# Side-chain swaps in a minibinder against a MaoC/PaaZ domain

How can a small protein satisfy the backbone hydrogen-bonding groups of an exposed strand while also fitting the mixed oily and polar surface of neighboring helices? That is the problem posed by this site on a MaoC/PaaZ C-terminal domain-containing protein from Cognatishimia. All structures and binding effects here are computed, not measured, and may be mistaken.

Target sequence: MIGALTIGSQLVPEQVGAVSTDALVPYLEQVGDDNPLHRDPAVAVNAGLVGIPIPGQLLLSVMERYAKARTEGYALQRITVQFVSPVFTEKPFDLTGRVVAQHEAERVLVLRLQMHQNGERSVVGEARVSLHGTKENWWSLGGTPENP

Starting binder: QKRSLLLKAIIKMKEEAKKSSSSSSSSFLEALYGDGVGTTQELDYDKGTLTYTIKDKDGKIVKMTVDYN

Modelled complex:
């Protein structure tokens, strides 16, 4: 168990290895995204990009998993992300986070999250996580308490 | 599964954006199918919603929300 998270706590950073452009295809097919921006380097270049951008919704899911993995014992209530610049396939990117607020009455922590690629901050996020929602573990199903 | 629910919400939002004929809907489609830069997305597990916030061509802040329950 990582020690208790408090205001100022830094989450353990994570580097995501390079996502290949081909790895996007199953997602693109599943959501019906036919935009060649995510498949064709010539289209990306004509749009002024230096590579194939990863769809923002995939980046949301990556940030979601990072927040959950770094706040074991909490439930994620909400995650908000703002996309500042593209994150490209074929290059690694980095995830970082920090606890910026604590709401003790609601047992909530607020996290500031960031995603960087090649030194550029591409995504800024905020997550709210809570300890087991509003109920204690041993009363959640109306069962007998294990330890008083 | 949470991954499955997020995927369903994404599909639902793309379908909803295609159905609308307002000028804001073309801005949502561009954001949903493009690189997404300049947008904000919010996944709220308590409400069961995914919200997309953009600035349209006139600079107005507009939102689209779908329920994924």
């Amino acid at each position: 168990m990582i020690g208790a998270l408090t205001i100022g706590s830094q989450l353990v950073p994570e580097q995501v290895g390079a996502v290949s452009t081909d790895a996007l295809v199953p997602y693109l097919e599943q959501v019906g995204d036919d935009n060649p921006l995510h498949r064709d380097p010539a289209v990306a270049v004509n749009a002024g990009l230096v590579g194939i951008p990863i769809p923002g919704q995939l980046l949301l899911s990556v940030m979601e998993r990072y927040a959950k993995a770094r706040t074991e014992g909490y439930a994620l209530q909400r995650i908000t992300v703002q996309f500042v610049s593209p994150v490209f396939t074929e290059k690694p990117f980095d995830l970082t986070g920090r606890v910026v607020a604590q709401h003790e009455a609601e047992r909530v922590l607020v996290l500031r999250l960031q995603m960087h690629q090649n030194g550029e901050r591409s995504v800024v996020g905020e997550a709210r996580v809570s300890l087991h929602g509003t109920k204690e573990n041993w009363w959640s199903l109306g069962g007998t308490p294990e330890n008083p | 599964q949470k991954r499955s629910l997020l995927l369903k919400a994404i599909i639902k939002m793309k379908e909803e954006a295609k159905k609308s004929s307002s000028s804001s809907s073309s801005s949502f489609l561009e954001a949903l199918y493009g690189d997404g830069v300049g947008t904000t997305q919010e996944l709220d597990y308590d409400k069961g919603t995914l919200t997309y916030t953009i600035k349209d061509k006139d600079g107005k802040i507009v939102k689209m929300t779908v329920d994924y329950n």

The 69-residue binder lays its first strand along target residues Q77 to F83, and its first helix near target V31, Q57 and L60. Each candidate carries swaps in the binder and is compared with the parent, the best design so far. Swaps are discarded unless the candidate becomes the parent.

## L6->A

Is predicted binding stronger or weaker with L6->A? Stronger, and this candidate becomes the parent.

In the first helix, alanine keeps leucine's contacts with target L60 and S61. It also reaches target E64, which now hydrogen-bonds to its backbone and to binder S4. The smaller side chain probably lets this end of the helix settle closer.

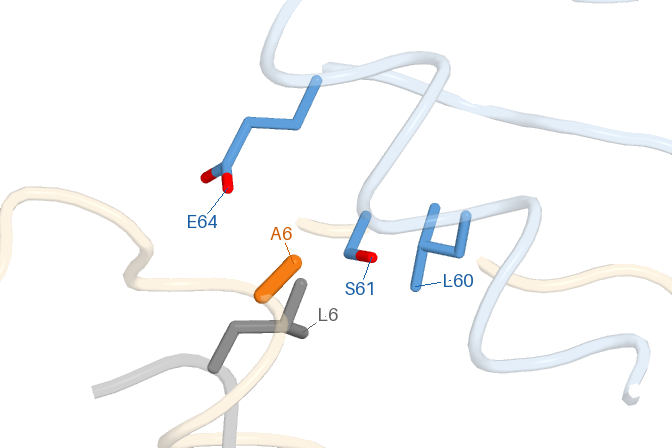
L6->A beside target L60, S61 and E64, with the old side chain gray, the new one orange and target residues blue. Throughout, dashed lines are the polar contacts of just the one model drawn; some don't hold up in repeat predictions, and the text doesn't count them.

## G36->N + L43->Y

Does G36->N + L43->Y make the binder less sticky in the model? Yes, far less.

Loop residue 36 goes from grazing target G56 and F83 to resting on both and hydrogen-bonding to the G56 backbone. On the strand, tyrosine keeps leucine's contact with target L60 and adds a bond to Q57. However, binder S4 and A6 lose their bonds to target E64, so added bulk at either position may displace the helix.

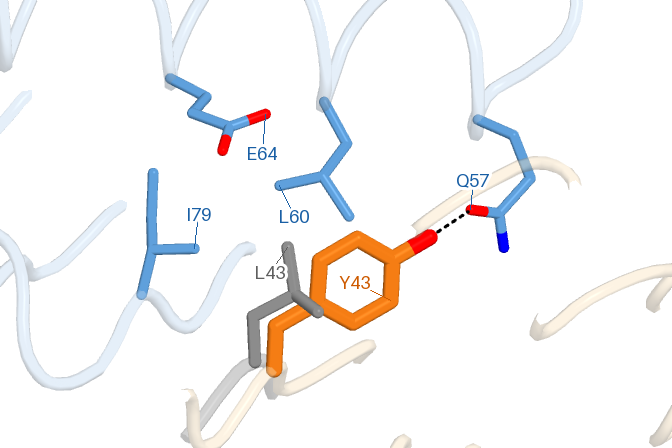
L43->Y with target Q57, L60, E64 and I79.

## I10->L + L43->F

True or false: the I10->L + L43->F candidate and the parent are predicted to bind about equally? False; the candidate binds far worse.

Helix residue 10 trades target L60 for V31, and phenylalanine 43 adds side-chain contact with target I79. The same bonds to target E64 vanish again. A ring at 43 may crowd the helix, though neither swap is isolated.

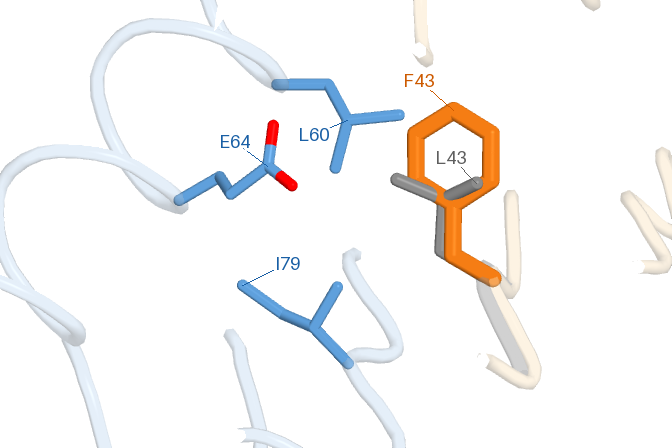
L43->F with target L60, E64 and I79.

## S4->F + E42->K

What would you expect S4->F + E42->K to do to binding? Probably weaken it.

Serine 4, in a loop, hydrogen-bonds to target E64, whereas phenylalanine finds no lasting partner. Strand residue 42 loses its bond to target T80 and its contact with R78, whose positive charge plausibly suits glutamate better than lysine.

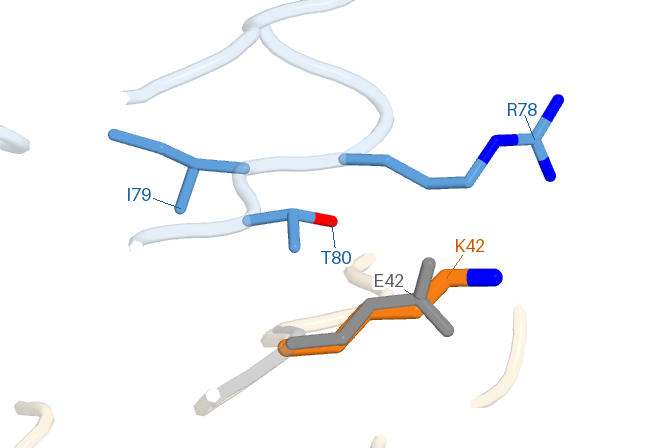
E42->K with target R78, I79 and T80.

## A6->Y + D46->W

Which word describes the predicted effect of A6->Y + D46->W on binding? Decline.

Tyrosine bonds to the backbone of target Q57 but gives up alanine's contacts with S61 and E64, consistent with limited room at 6. In the loop, tryptophan leans on target Q77, which aspartate only brushed.

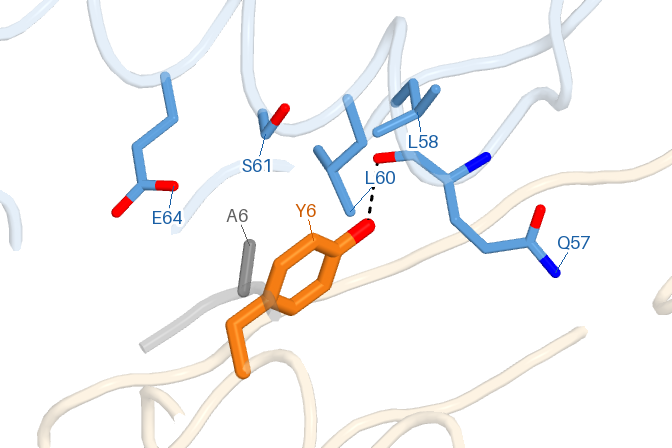
A6->Y with target Q57, L58, L60, S61 and E64.

## Q41->M

What does Q41->M do to the modelled interaction? It loosens it.

Both side chains at this strand position lie against target Q57, L60 and F83, with a backbone bond to V81. Binder G34 loses its backbone bond to target G56, but the local contacts do not explain the decline.

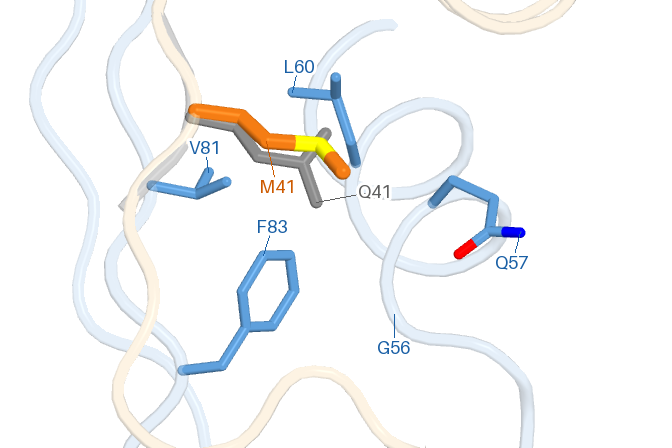
Q41->M with target G56, Q57, L60, V81 and F83.

## K14->I + Q41->M

Should K14->I + Q41->M give stronger or weaker predicted binding? Stronger, and both swaps enter the new parent.

Isoleucine 14, in the first helix, drops lysine's bond to target Q57 but stays against V31, a natural hydrophobic partner. Binder K18 and Y33 gain bonds to the backbone of target V31, while residue 41 keeps its neighbors. Since Q41->M alone does worse, K14->I makes the difference here, although it is never tested without methionine.

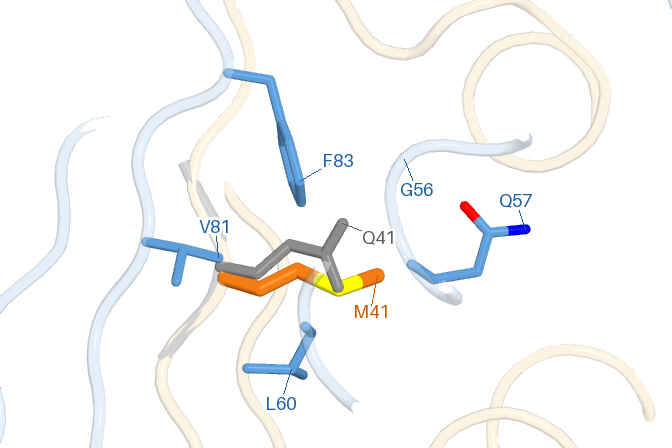
Q41->M with target G56, Q57, L60, V81 and F83.

## M41->S

With M41->S, is the binder expected to become less sticky? Yes, much less.

Serine hydrogen-bonds to target Q57 but no longer covers L60 and F83, and the binder changes position. A long side chain seems necessary to fill this space.

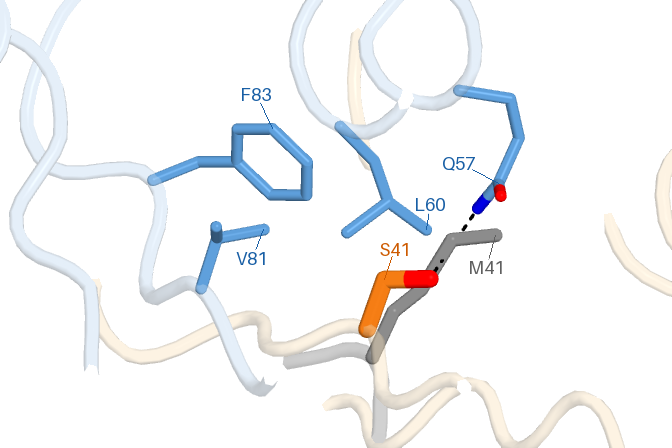
M41->S with target Q57, L60, V81 and F83.

## I14->E + M41->L

Is it true that I14->E + M41->L leaves predicted binding about the same? No; it is far worse.

Leucine retains methionine's contacts and adds one with the target V81 side chain. Glutamate touches target V31 and G32, bringing negative charge to an oily spot near target D33. That charge or leucine's branching could be responsible.

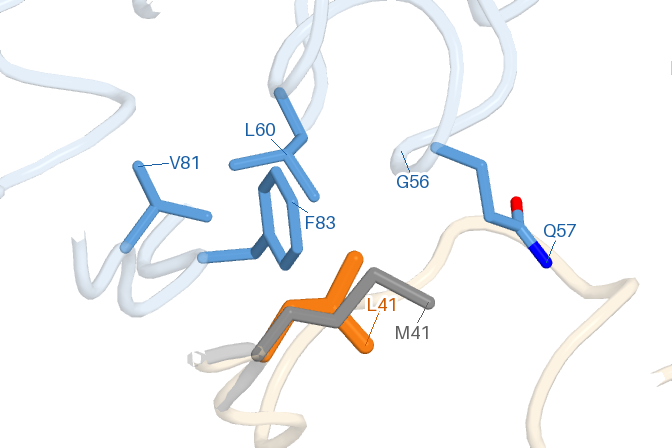
M41->L with target G56, Q57, L60, V81 and F83.

## L5->H + L43->Q

How would you expect L5->H + L43->Q to affect binding, if at all? It probably weakens it greatly.

Helix residue 5 remains peripheral, skimming target E64 and now K68. Glutamine 43 preserves the backbone bond to target I79 but loses leucine's nonpolar contact with it, the likelier cost.

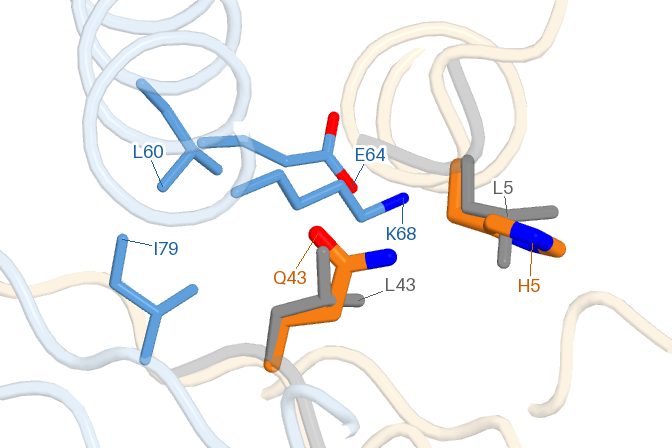
L43->Q and L5->H with target L60, E64, K68 and I79.

## K18->V + D46->L

In brief, what is the computed consequence of K18->V + D46->L for binding? Steep decline.

Valine, in the first helix, cannot replace lysine's bond to the backbone of target V31. Leucine 46 gains contact with target Q77, but the binder moves and A6 leaves target L60 and S61. Either swap could be the cause.

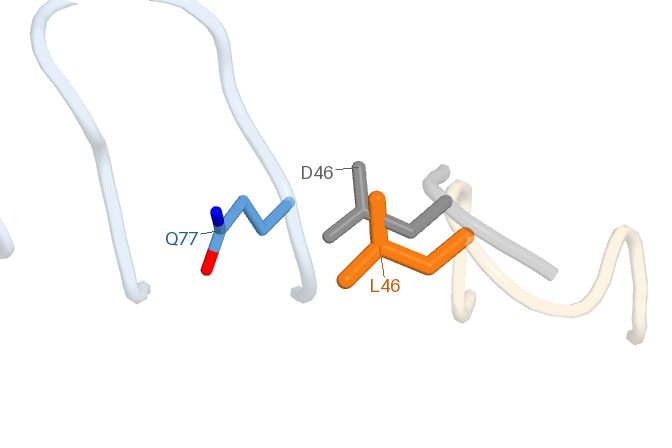
D46->L with target Q77.

## D44->E

What does D44->E do to the predicted interaction? It loosens it sharply.

Aspartate on the strand forms a salt bridge with target R78, while glutamate merely brushes Q77 and R78. The charge is unchanged, so the extra methylene apparently misplaces it.

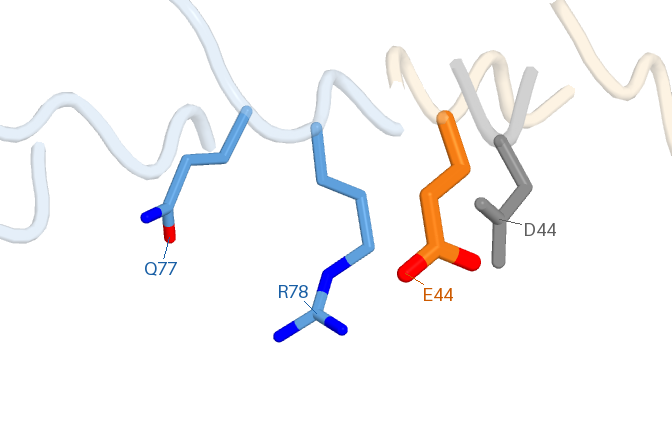
D44->E with target Q77 and R78.

## L32->F + D44->S

Is modelled binding stronger or weaker with L32->F + D44->S? Much weaker.

In the second helix, phenylalanine keeps the backbone bond to target Q57 and adds contacts with V31 and Q57. Serine forfeits the salt bridge to target R78, and the binder slides, losing bonds to target N35 and H38. The missing bridge fits the previous result, though the ring may contribute.

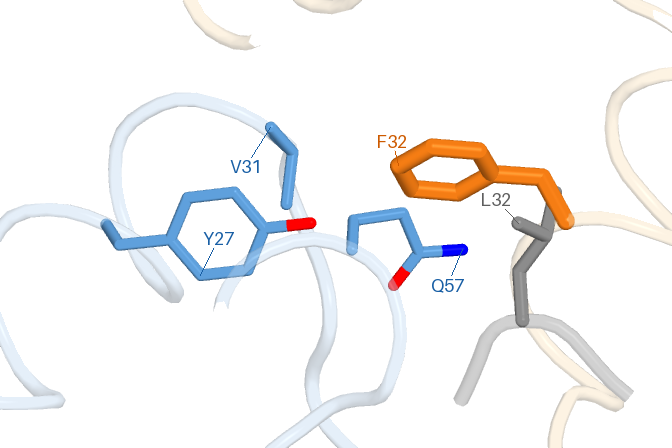
L32->F with target Y27, V31 and Q57.

## L7->Q

Does L7->Q reduce predicted stickiness? Yes, greatly.

Leucine in the first helix rests against target Y27, whereas glutamine only grazes Y27 and S61. The aromatic ring appears to favor a nonpolar partner.

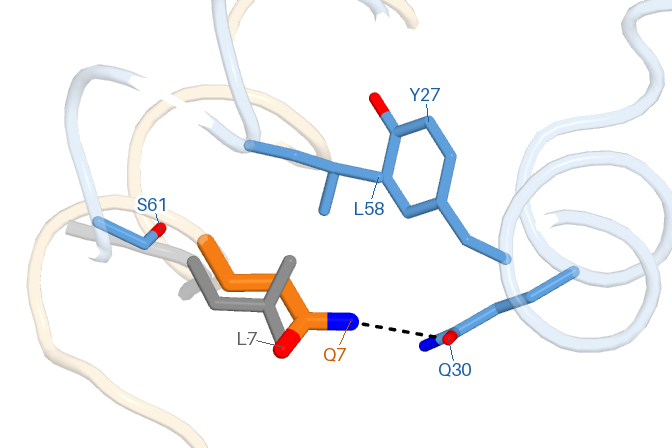
L7->Q with target Y27, Q30, L58 and S61.

## V37->M

True or false: the V37->M candidate and the parent bind about equally in the model? True, and the parent stays.

Methionine keeps this loop's contacts with target V84, S85 and P86 and also reaches F83. The position seems to have spare room, with no clear reward for filling it.

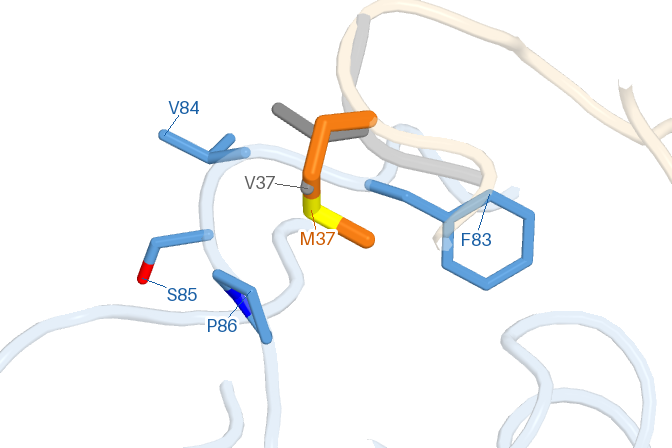
V37->M with target F83, V84, S85 and P86.

## T40->I

What effect on binding, if any, would you expect from T40->I? Probably a large loss.

Threonine on the strand scarcely meets target T80, V81 and Q82, while isoleucine presses against Q82. Farther away, binder K18 and Y33 lose their bonds to the backbone of target V31. The local contacts leave so large a loss unexplained.

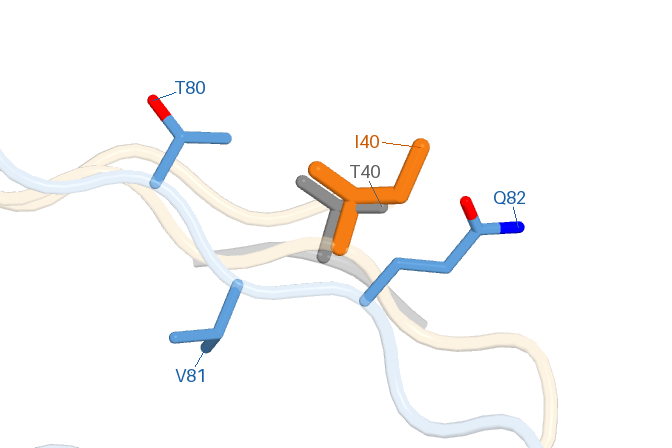
T40->I with target T80, V81 and Q82.

## What this target wants

The best design carries L6->A + K14->I + Q41->M and is predicted to bind far better than the starting binder.

Final binder: QKRSLALKAIIKMIEEAKKSSSSSSSSFLEALYGDGVGTTMELDYDKGTLTYTIKDKDGKIVKMTVDYN

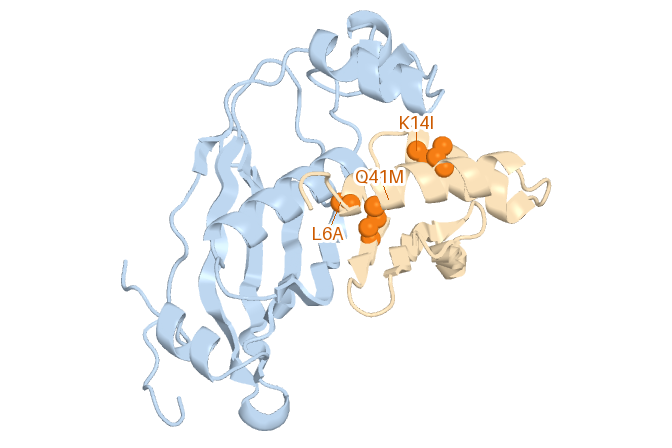
The final complex, with the target pale blue, the binder pale orange and side chains that differ from the start as orange spheres.

The predictions favor a binder that pairs its backbone, from G38 to Y45, with target F83, V81, I79 and Q77. Along that strand, they favor a long side chain at 41 over target L60 and F83, leucine at 43 against target I79, and aspartate at 44 for target R78. Methionine at 41 comes out ahead only alongside isoleucine at 14. Binder T40 and E42 are best kept, while 37 accepts valine or methionine.

Toward the target's helices, the predictions favor small residues at 4 and 6 near target E64, leucine at 7 against target Y27, and isoleucine at 14 with lysine at 18 around target V31. Binder residues 32 to 34 add backbone bonds to target Q57, N35 and H38.

The predictions disfavor bulk at 6, serine at 41, glutamine at 7, isoleucine at 40 and even a slightly longer acid at 44. Rings or glutamine at 43 and acid at 14 also look risky, though these appear only in paired swaps. An added contact often accompanies weaker predicted binding, so each swap must be judged across the whole interface.